A helix lying beside a β-strand presents a binder with a mixed chemical problem: backbone groups need hydrogen-bond partners, nonpolar side chains need cover, and nearby charges must stay solvated or find a counterpart. Such a site on large ribosomal subunit protein bL9 was the target for the nanobody examined here. All complexes were computer models, and the outcomes drawn from them were predictions rather than measurements.

The target sequence was: MDVILLERINKLGQMGETVKVRDGYARNFLLPQGKALRANAANKTRFETERATLEARNLERKSEAQTVAEALAGKSFIVVRSAGETGQLYGSVAARDVVEILGAEGFNIGRNQVELNTPIKTIGLHNVTLHLHAEVELQVELNVARSAEEAERQSKGESLTSADAIYGVDEDALRPEDFFDPEADGNEDDE

The starting nanobody was: QVQLVESGGGLVQAGGSLRLSCGASGTDFIIIAMGWYRQASGKQRELVASITSDGSTKYADSVKGRFTISRDNAKNTVYLQMNSLKPEDTAVYYCKADFRLRRVEIFYWGQGTQVTVSS

This is the structural model for those sequences.
Amino acid sequence: MDVILLERINKLGQMGETVKVRDGYARNFLLPQGKALRANAANKTRFETERATLEARNLERKSEAQTVAEALAGKSFIVVRSAGETGQLYGSVAARDVVEILGAEGFNIGRNQVELNTPIKTIGLHNVTLHLHAEVELQVELNVARSAEEAERQSKGESLTSADAIYGVDEDALRPEDFFDPEADGNEDDE
Amino acid sequence: QVQLVESGGGLVQAGGSLRLSCGASGTDFIIIAMGWYRQASGKQRELVASITSDGSTKYADSVKGRFTISRDNAKNTVYLQMNSLKPEDTAVYYCKADFRLRRVEIFYWGQGTQVTVSS
């Protein structure tokens, strides 16, 4: 079935584009939800007369997504899971778990908005990408730990896996330029 | 409201050149990186080129030596000079800007500009 998109849909097309989709997808999702129109001359004309309104709605949705992104950026997400001594989870953290964690904080994010190609299988700080709008994405940080106390230590930059402890420490605090070591005597870094 | 506006797309014959530009507006946020991605019909969006605020660049192997990314930090604008264009460069080209807010990154995308390379 050919349809005219009323909004940009990732992997499908842009607003105003005519695309061919499976009949079931159009009849059960795109058309009932007002995301597309059947492709014919009357509907192409209808789209053009409604274009300014549809563009304004897209800008409104983008603005709402930006507000949600800013609210999420101020939040910390702690996930307590059972793990072994090396930090390997006995289970995993999947996209559905991310939806539940965000929902508990009041954010209504759909599973299709969570980009997590491989489930999280270790403790530590993990980045997950959220697709809040076609034009707005956000990386959120999940703090996966064996306990709330371990999560607090991880947020302060403490490595809690044997591999991390052996291979050194990522910068966990502010950028190092803010506390540049003045011990470099005479030259920038020579003592 | 953050907005990215692409320009410079169009139809060009193989071997020709185009220059894309993308301006970022509506933000006091620090833009840590800007770049270009493309999506050919039926394919996934792929990185073409990116540039950080300090001038470091990255290119896809398929465009190295033909495309040049540059950035005007004062105008929050990124450019993509595309030379020796091939039909396989045909795609919608999207501008992306990476913003830092506190300790997280927010990514903004433009609406895209069509580039069509005819043989």

Residues were numbered sequentially along each chain, without an antibody numbering scheme. Initially, the binder's Glu105, Phe107 and Trp109 paired backbone to backbone with the target's Gln139, Glu137 and Glu135, while neighbouring CDR3 side chains met the target helix between Gln66 and Gly74. Each design was made from, and compared with, the best sequence so far, termed the parent sequence.

The first design, L101E + Y108Q, changed two CDR3 residues: Leu101, which touched target Ala73, and Tyr108, which lay against target Gln66 and Val136. The result was a large predicted loss. No reliable binding pose emerged. Both mutations replaced hydrophobic contact surface with polar groups, a plausible cost, although their effects could not be separated.

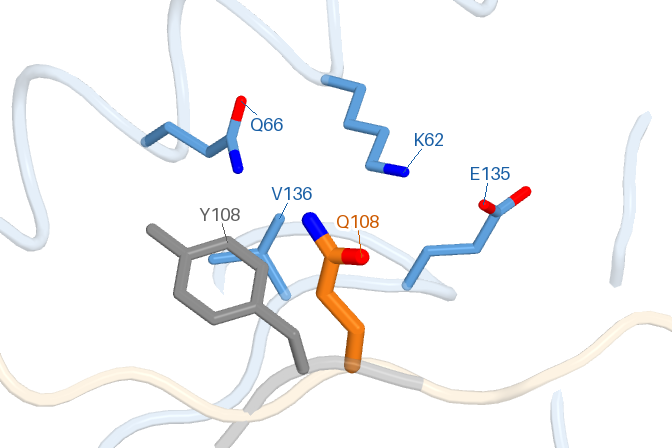
Y108Q, with the old side chain in gray, the new one in orange, and target Lys62, Gln66, Glu135 and Val136 in blue. Each close-up shows one of several predicted models, with close polar atoms joined by dashes; the text goes by what most predictions agree on, which may be fewer bonds.

In I106V + F107L, the binder gave up Ile106, which contacted target Ala69 and Leu138, and Phe107, whose ring covered target Glu137 and Gln139. The pair was predicted to be strongly deleterious. The nanobody could not be placed with confidence, suggesting that hydrophobicity alone was insufficient and that size or shape mattered at one or both positions.

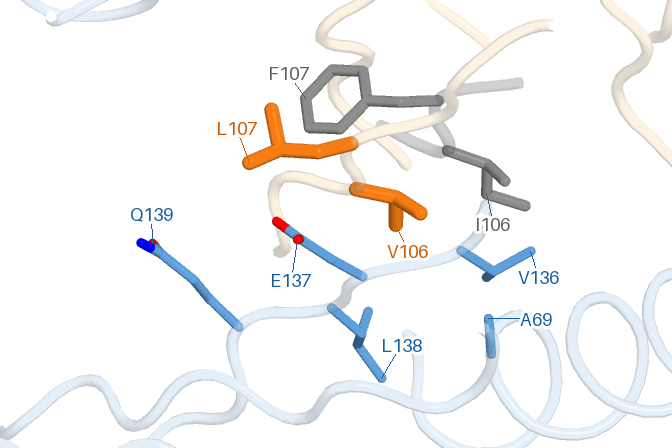
I106V + F107L beside target Ala69 and Val136 to Gln139.

Y108T altered only the binder tyrosine that bridged target Gln66 and Val136. A large predicted loss followed, and the model settled on no dependable pose. Threonine retained a hydroxyl but was probably too short to span helix and strand as the aromatic ring had.

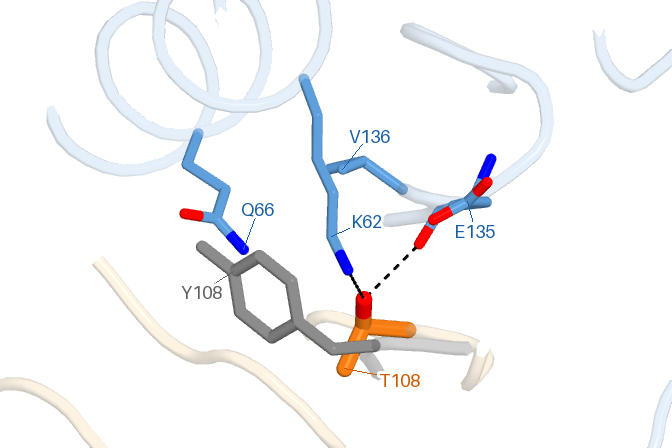
Y108T among target Lys62, Gln66, Glu135 and Val136.

I106K placed lysine where the binder's isoleucine met target Ala69 and Leu138. It was predicted to be highly deleterious. The pose was too uncertain to assign contacts, but removing water from a charged amine between these nonpolar residues would be expected to cost considerable energy.

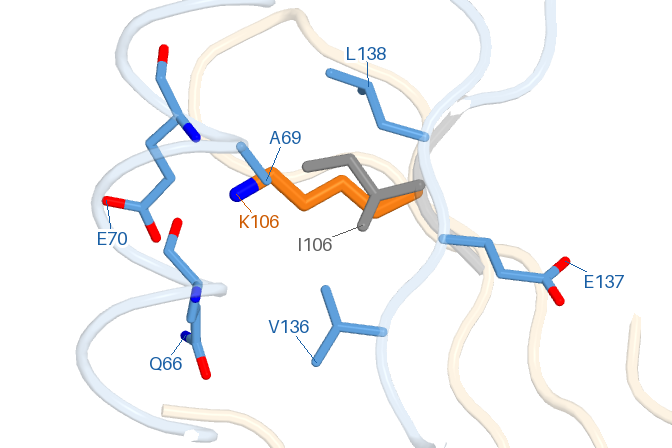
I106K superimposed on the parent's pose, with target Gln66, Ala69, Glu70 and Val136 to Leu138.

E105K reversed the charge of a CDR3 residue whose backbone was hydrogen-bonded to that of target Gln139. This brought a predicted gain, and the design became the parent sequence. The pose shifted while the backbone bond persisted. Since the lysine made no new contact, the benefit may have come from longer-range electrostatics with an acidic target.

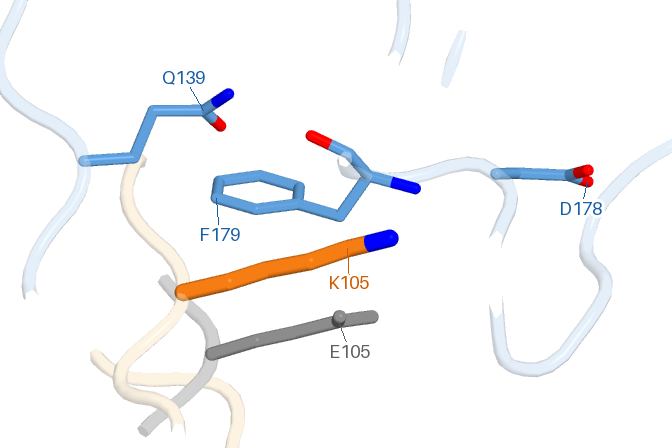
E105K near target Gln139, Asp178 and Phe179.

F107Y added a hydroxyl to binder Phe107, which now met target Glu137 through both ring and backbone. The mutation was predicted to be deleterious. Tyrosine kept these interactions and also reached target Gln139, but the binder moved and its framework Val92 parted from target Gln14. Accommodating the longer, more polar side chain may have disturbed the fit elsewhere.

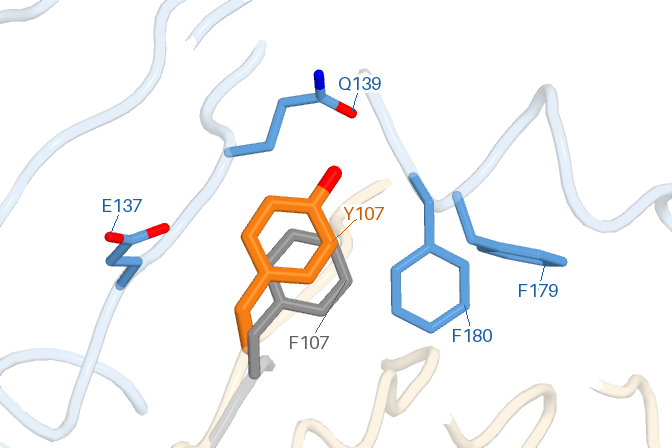
F107Y with target Glu137, Gln139, Phe179 and Phe180.

D98E lengthened a CDR3 aspartate that only grazed Pro176 in the target's C-terminal tail. It was predicted to be beneficial and joined E105K in the parent sequence. Glu98 had no persistent target partner, yet in the adjusted pose binder Arg102 settled against target Ala73 and Gly74. An indirect effect on loop conformation therefore seemed likely.

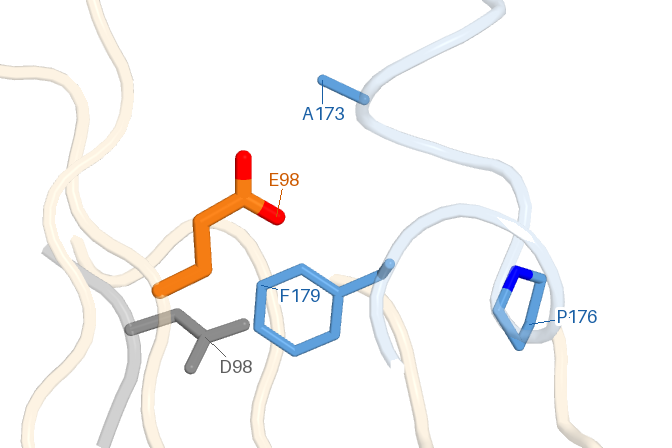
D98E near target Ala173, Pro176 and Phe179.

R100K exchanged one basic residue for another at a CDR3 position without lasting target contact. The exchange was predicted to be neutral and was not retained. Lysine likewise found no partner, and a hydrogen bond between binder Arg45 and target Asn10 disappeared at no evident cost, implying that it contributed little.

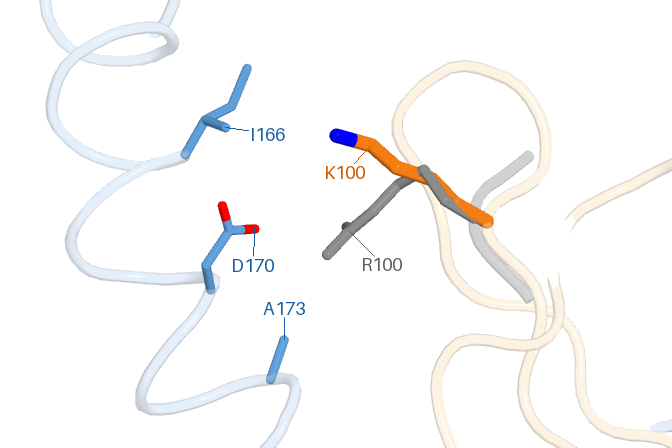
R100K with target Ile166, Asp170 and Ala173.

I106M substituted methionine for the binder isoleucine, by now resting on target Val136 and Leu138. The predicted loss was large. Methionine touched target Ala69 and Leu138 in a displaced pose, binder Trp109 no longer lay against target Glu137, and binder Arg45 lost its bond to target Asn10. Together with the earlier substitutions, this suggested that the space between helix and strand suited isoleucine's particular bulk and branching.

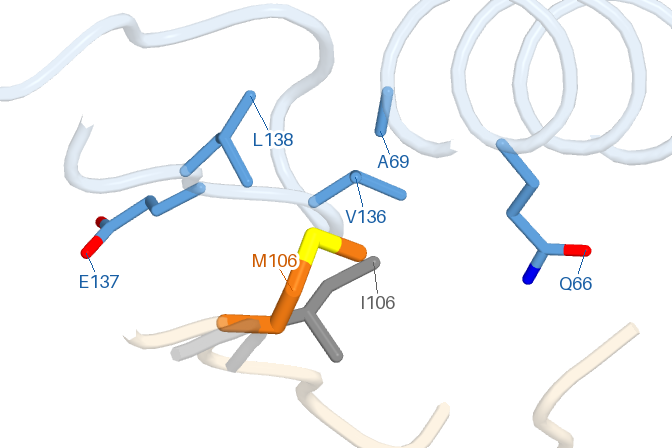
I106M among target Gln66, Ala69 and Val136 to Leu138.

V104G removed the side chain with which binder Val104 contacted target Ala73, and produced a predicted loss. Glycine merely brushed target Gln139. Binder Leu101 withdrew from target Glu70, and binder Arg102 from target Ala73 and Gly74, although binder Ser50 gained a contact with target Phe179. Less nonpolar surface and greater backbone freedom probably loosened the loop's hold on the helix.

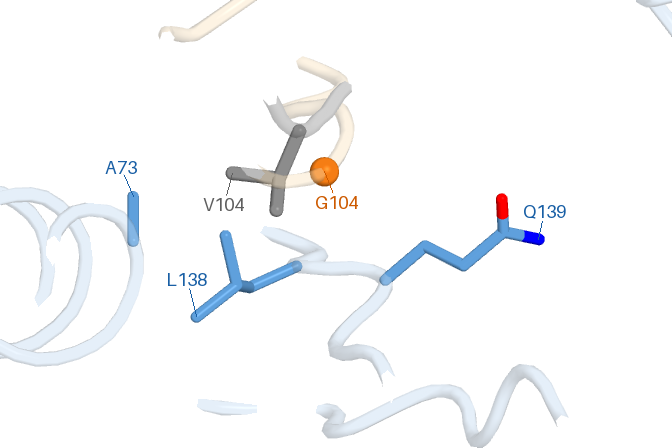
V104G beside target Ala73, Leu138 and Gln139.

R100N + L101Y changed the binder's unengaged Arg100 together with Leu101, which lay across target Glu70 and Ala73. The combination was predicted to be deleterious. Asn100 stayed clear of the target and Tyr101 kept leucine's partners, but the pose moved, separating binder Arg102 from target Ala73 and binder Ile106 from target Val136. The bulkier ring may have displaced the loop, though this design did not isolate it.

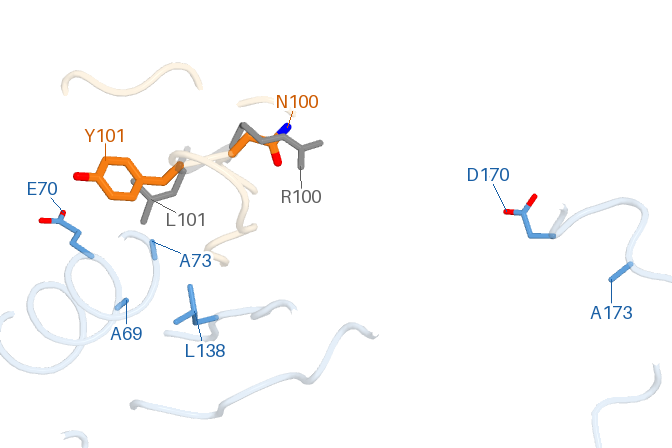
R100N + L101Y with target Ala69, Glu70, Ala73, Leu138, Asp170 and Ala173.

E98Y + F107I replaced binder Glu98, which lacked a stable partner, and Phe107, which rested on target Glu137. It incurred a large predicted loss. Tyr98 met target Phe179, while Ile107 retained only the backbone bond. In the altered pose, binder Arg103 and Val104 reached target Glu158 and Leu138, but binder Arg45, Arg102 and Ile106 lost target Asn10, Ala73 and Val136, respectively. Either mutation could have driven this rearrangement.

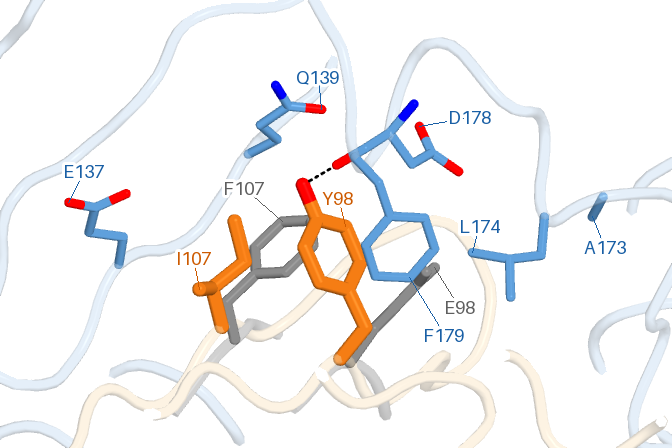
E98Y + F107I with target Glu137, Gln139, Ala173, Leu174, Asp178 and Phe179.

T52V + R103L introduced nonpolar residues at CDR2 Thr52, which skimmed target Leu174, and CDR3 Arg103, which had no sustained contact. The outcome was a predicted loss. Val52 touched target Pro176 and binder Lys96 reached target Phe179, whereas Leu103 found no partner and the bond from binder Arg45 to target Asn10 lapsed. These contacts did not clearly explain the result.

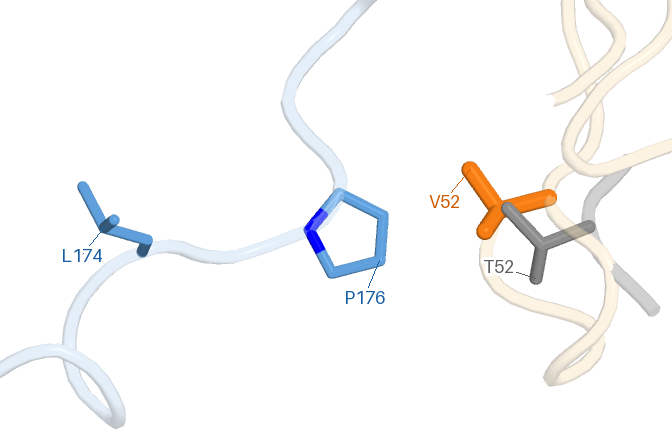
T52V beside target Leu174 and Pro176.

R100N + V104A paired a change at the binder's noncontacting Arg100 with a shortening of Val104, its contact to target Ala73. This design was predicted to be beneficial, and both mutations entered the parent sequence. Ala104 touched both Ala73 and Leu138 of the target, and binder Arg103 formed a new backbone-to-backbone hydrogen bond with target Ala73. Asn100 remained unengaged, and binder Arg45 lost its bond to target Asn10. A methyl group may have let the loop approach more closely while preserving the packing that glycine lacked, but neither mutation was tested alone.

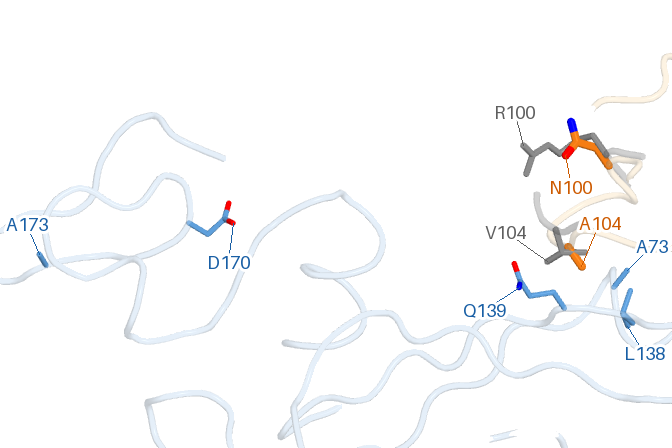
R100N + V104A with target Ala73, Leu138, Gln139, Asp170 and Ala173.

F107I, now made by itself, replaced the binder ring lying on target Glu137. It was predicted to be neutral, and phenylalanine was kept. Despite a shift in pose, isoleucine preserved both the backbone bond and the side-chain contact. Aromaticity thus appeared dispensable here, which cast suspicion on E98Y in the earlier pair, although the parent sequence had since changed.

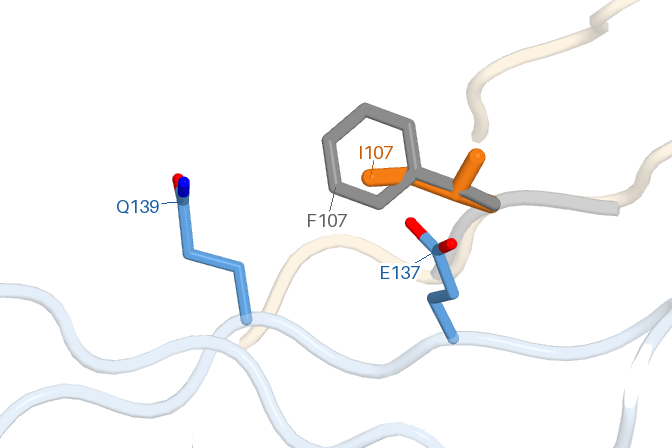
F107I beside target Glu137 and Gln139.

D54G removed a CDR2 carboxylate that had no regular contact with the target. Neither a gain nor a loss was predicted, and the parent sequence stood. The pose shifted, but glycine also made no contact, consistent with a position outside the interface.

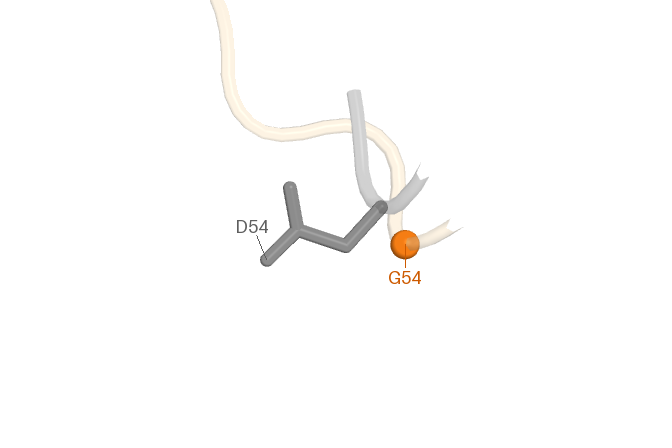
D54G, with no target residue near enough to be drawn.

The best design overall was D98E + R100N + V104A + E105K, which showed a large predicted gain over the start and a confidently modelled interface.

Its sequence was: QVQLVESGGGLVQAGGSLRLSCGASGTDFIIIAMGWYRQASGKQRELVASITSDGSTKYADSVKGRFTISRDNAKNTVYLQMNSLKPEDTAVYYCKAEFNLRRAKIFYWGQGTQVTVSS

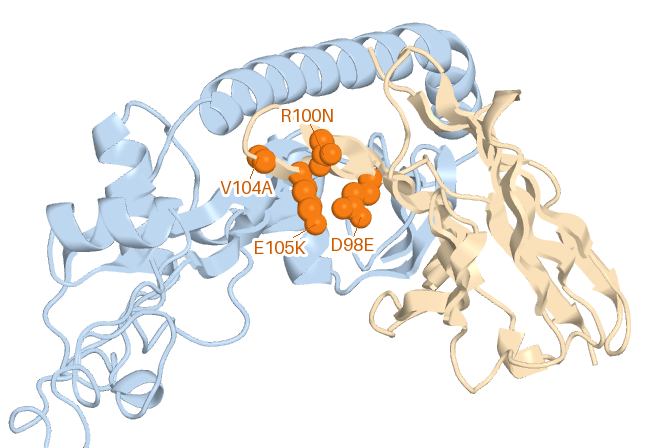
The whole final complex, with the target in pale blue, the binder in pale orange, and the side chains that differ from the start as orange spheres.

The predictions favored a binder that engaged strand and helix together. Backbone hydrogen bonds joined binder Lys105, Phe107 and Trp109 to target Gln139, Glu137 and Glu135, and binder Arg103 to target Ala73. Binder Leu101 and Arg102 covered the end of the helix, while framework residues met target Arg8, Gln14 and Lys62. The clearest side-chain requirements were binder Ile106, against target Val136 and Leu138, and binder Tyr108, which spanned target Lys62, Gln66 and Val136 and hydrogen-bonded to Gln66.

Elsewhere on the binder, the models preferred lysine to glutamate at 105, glutamate to aspartate at 98, a nonpolar phenylalanine or isoleucine at 107, and a small alanine at 104, at least alongside Asn100. They disfavored a charged or unbranched residue at 106, a smaller polar one at 108, glycine at 104 and tyrosine at 107. Replacing Leu101, tried only in pairs, also accompanied predicted losses. Added contacts with the target's tail did not rescue any design in which the modelled fit to helix and strand had loosened.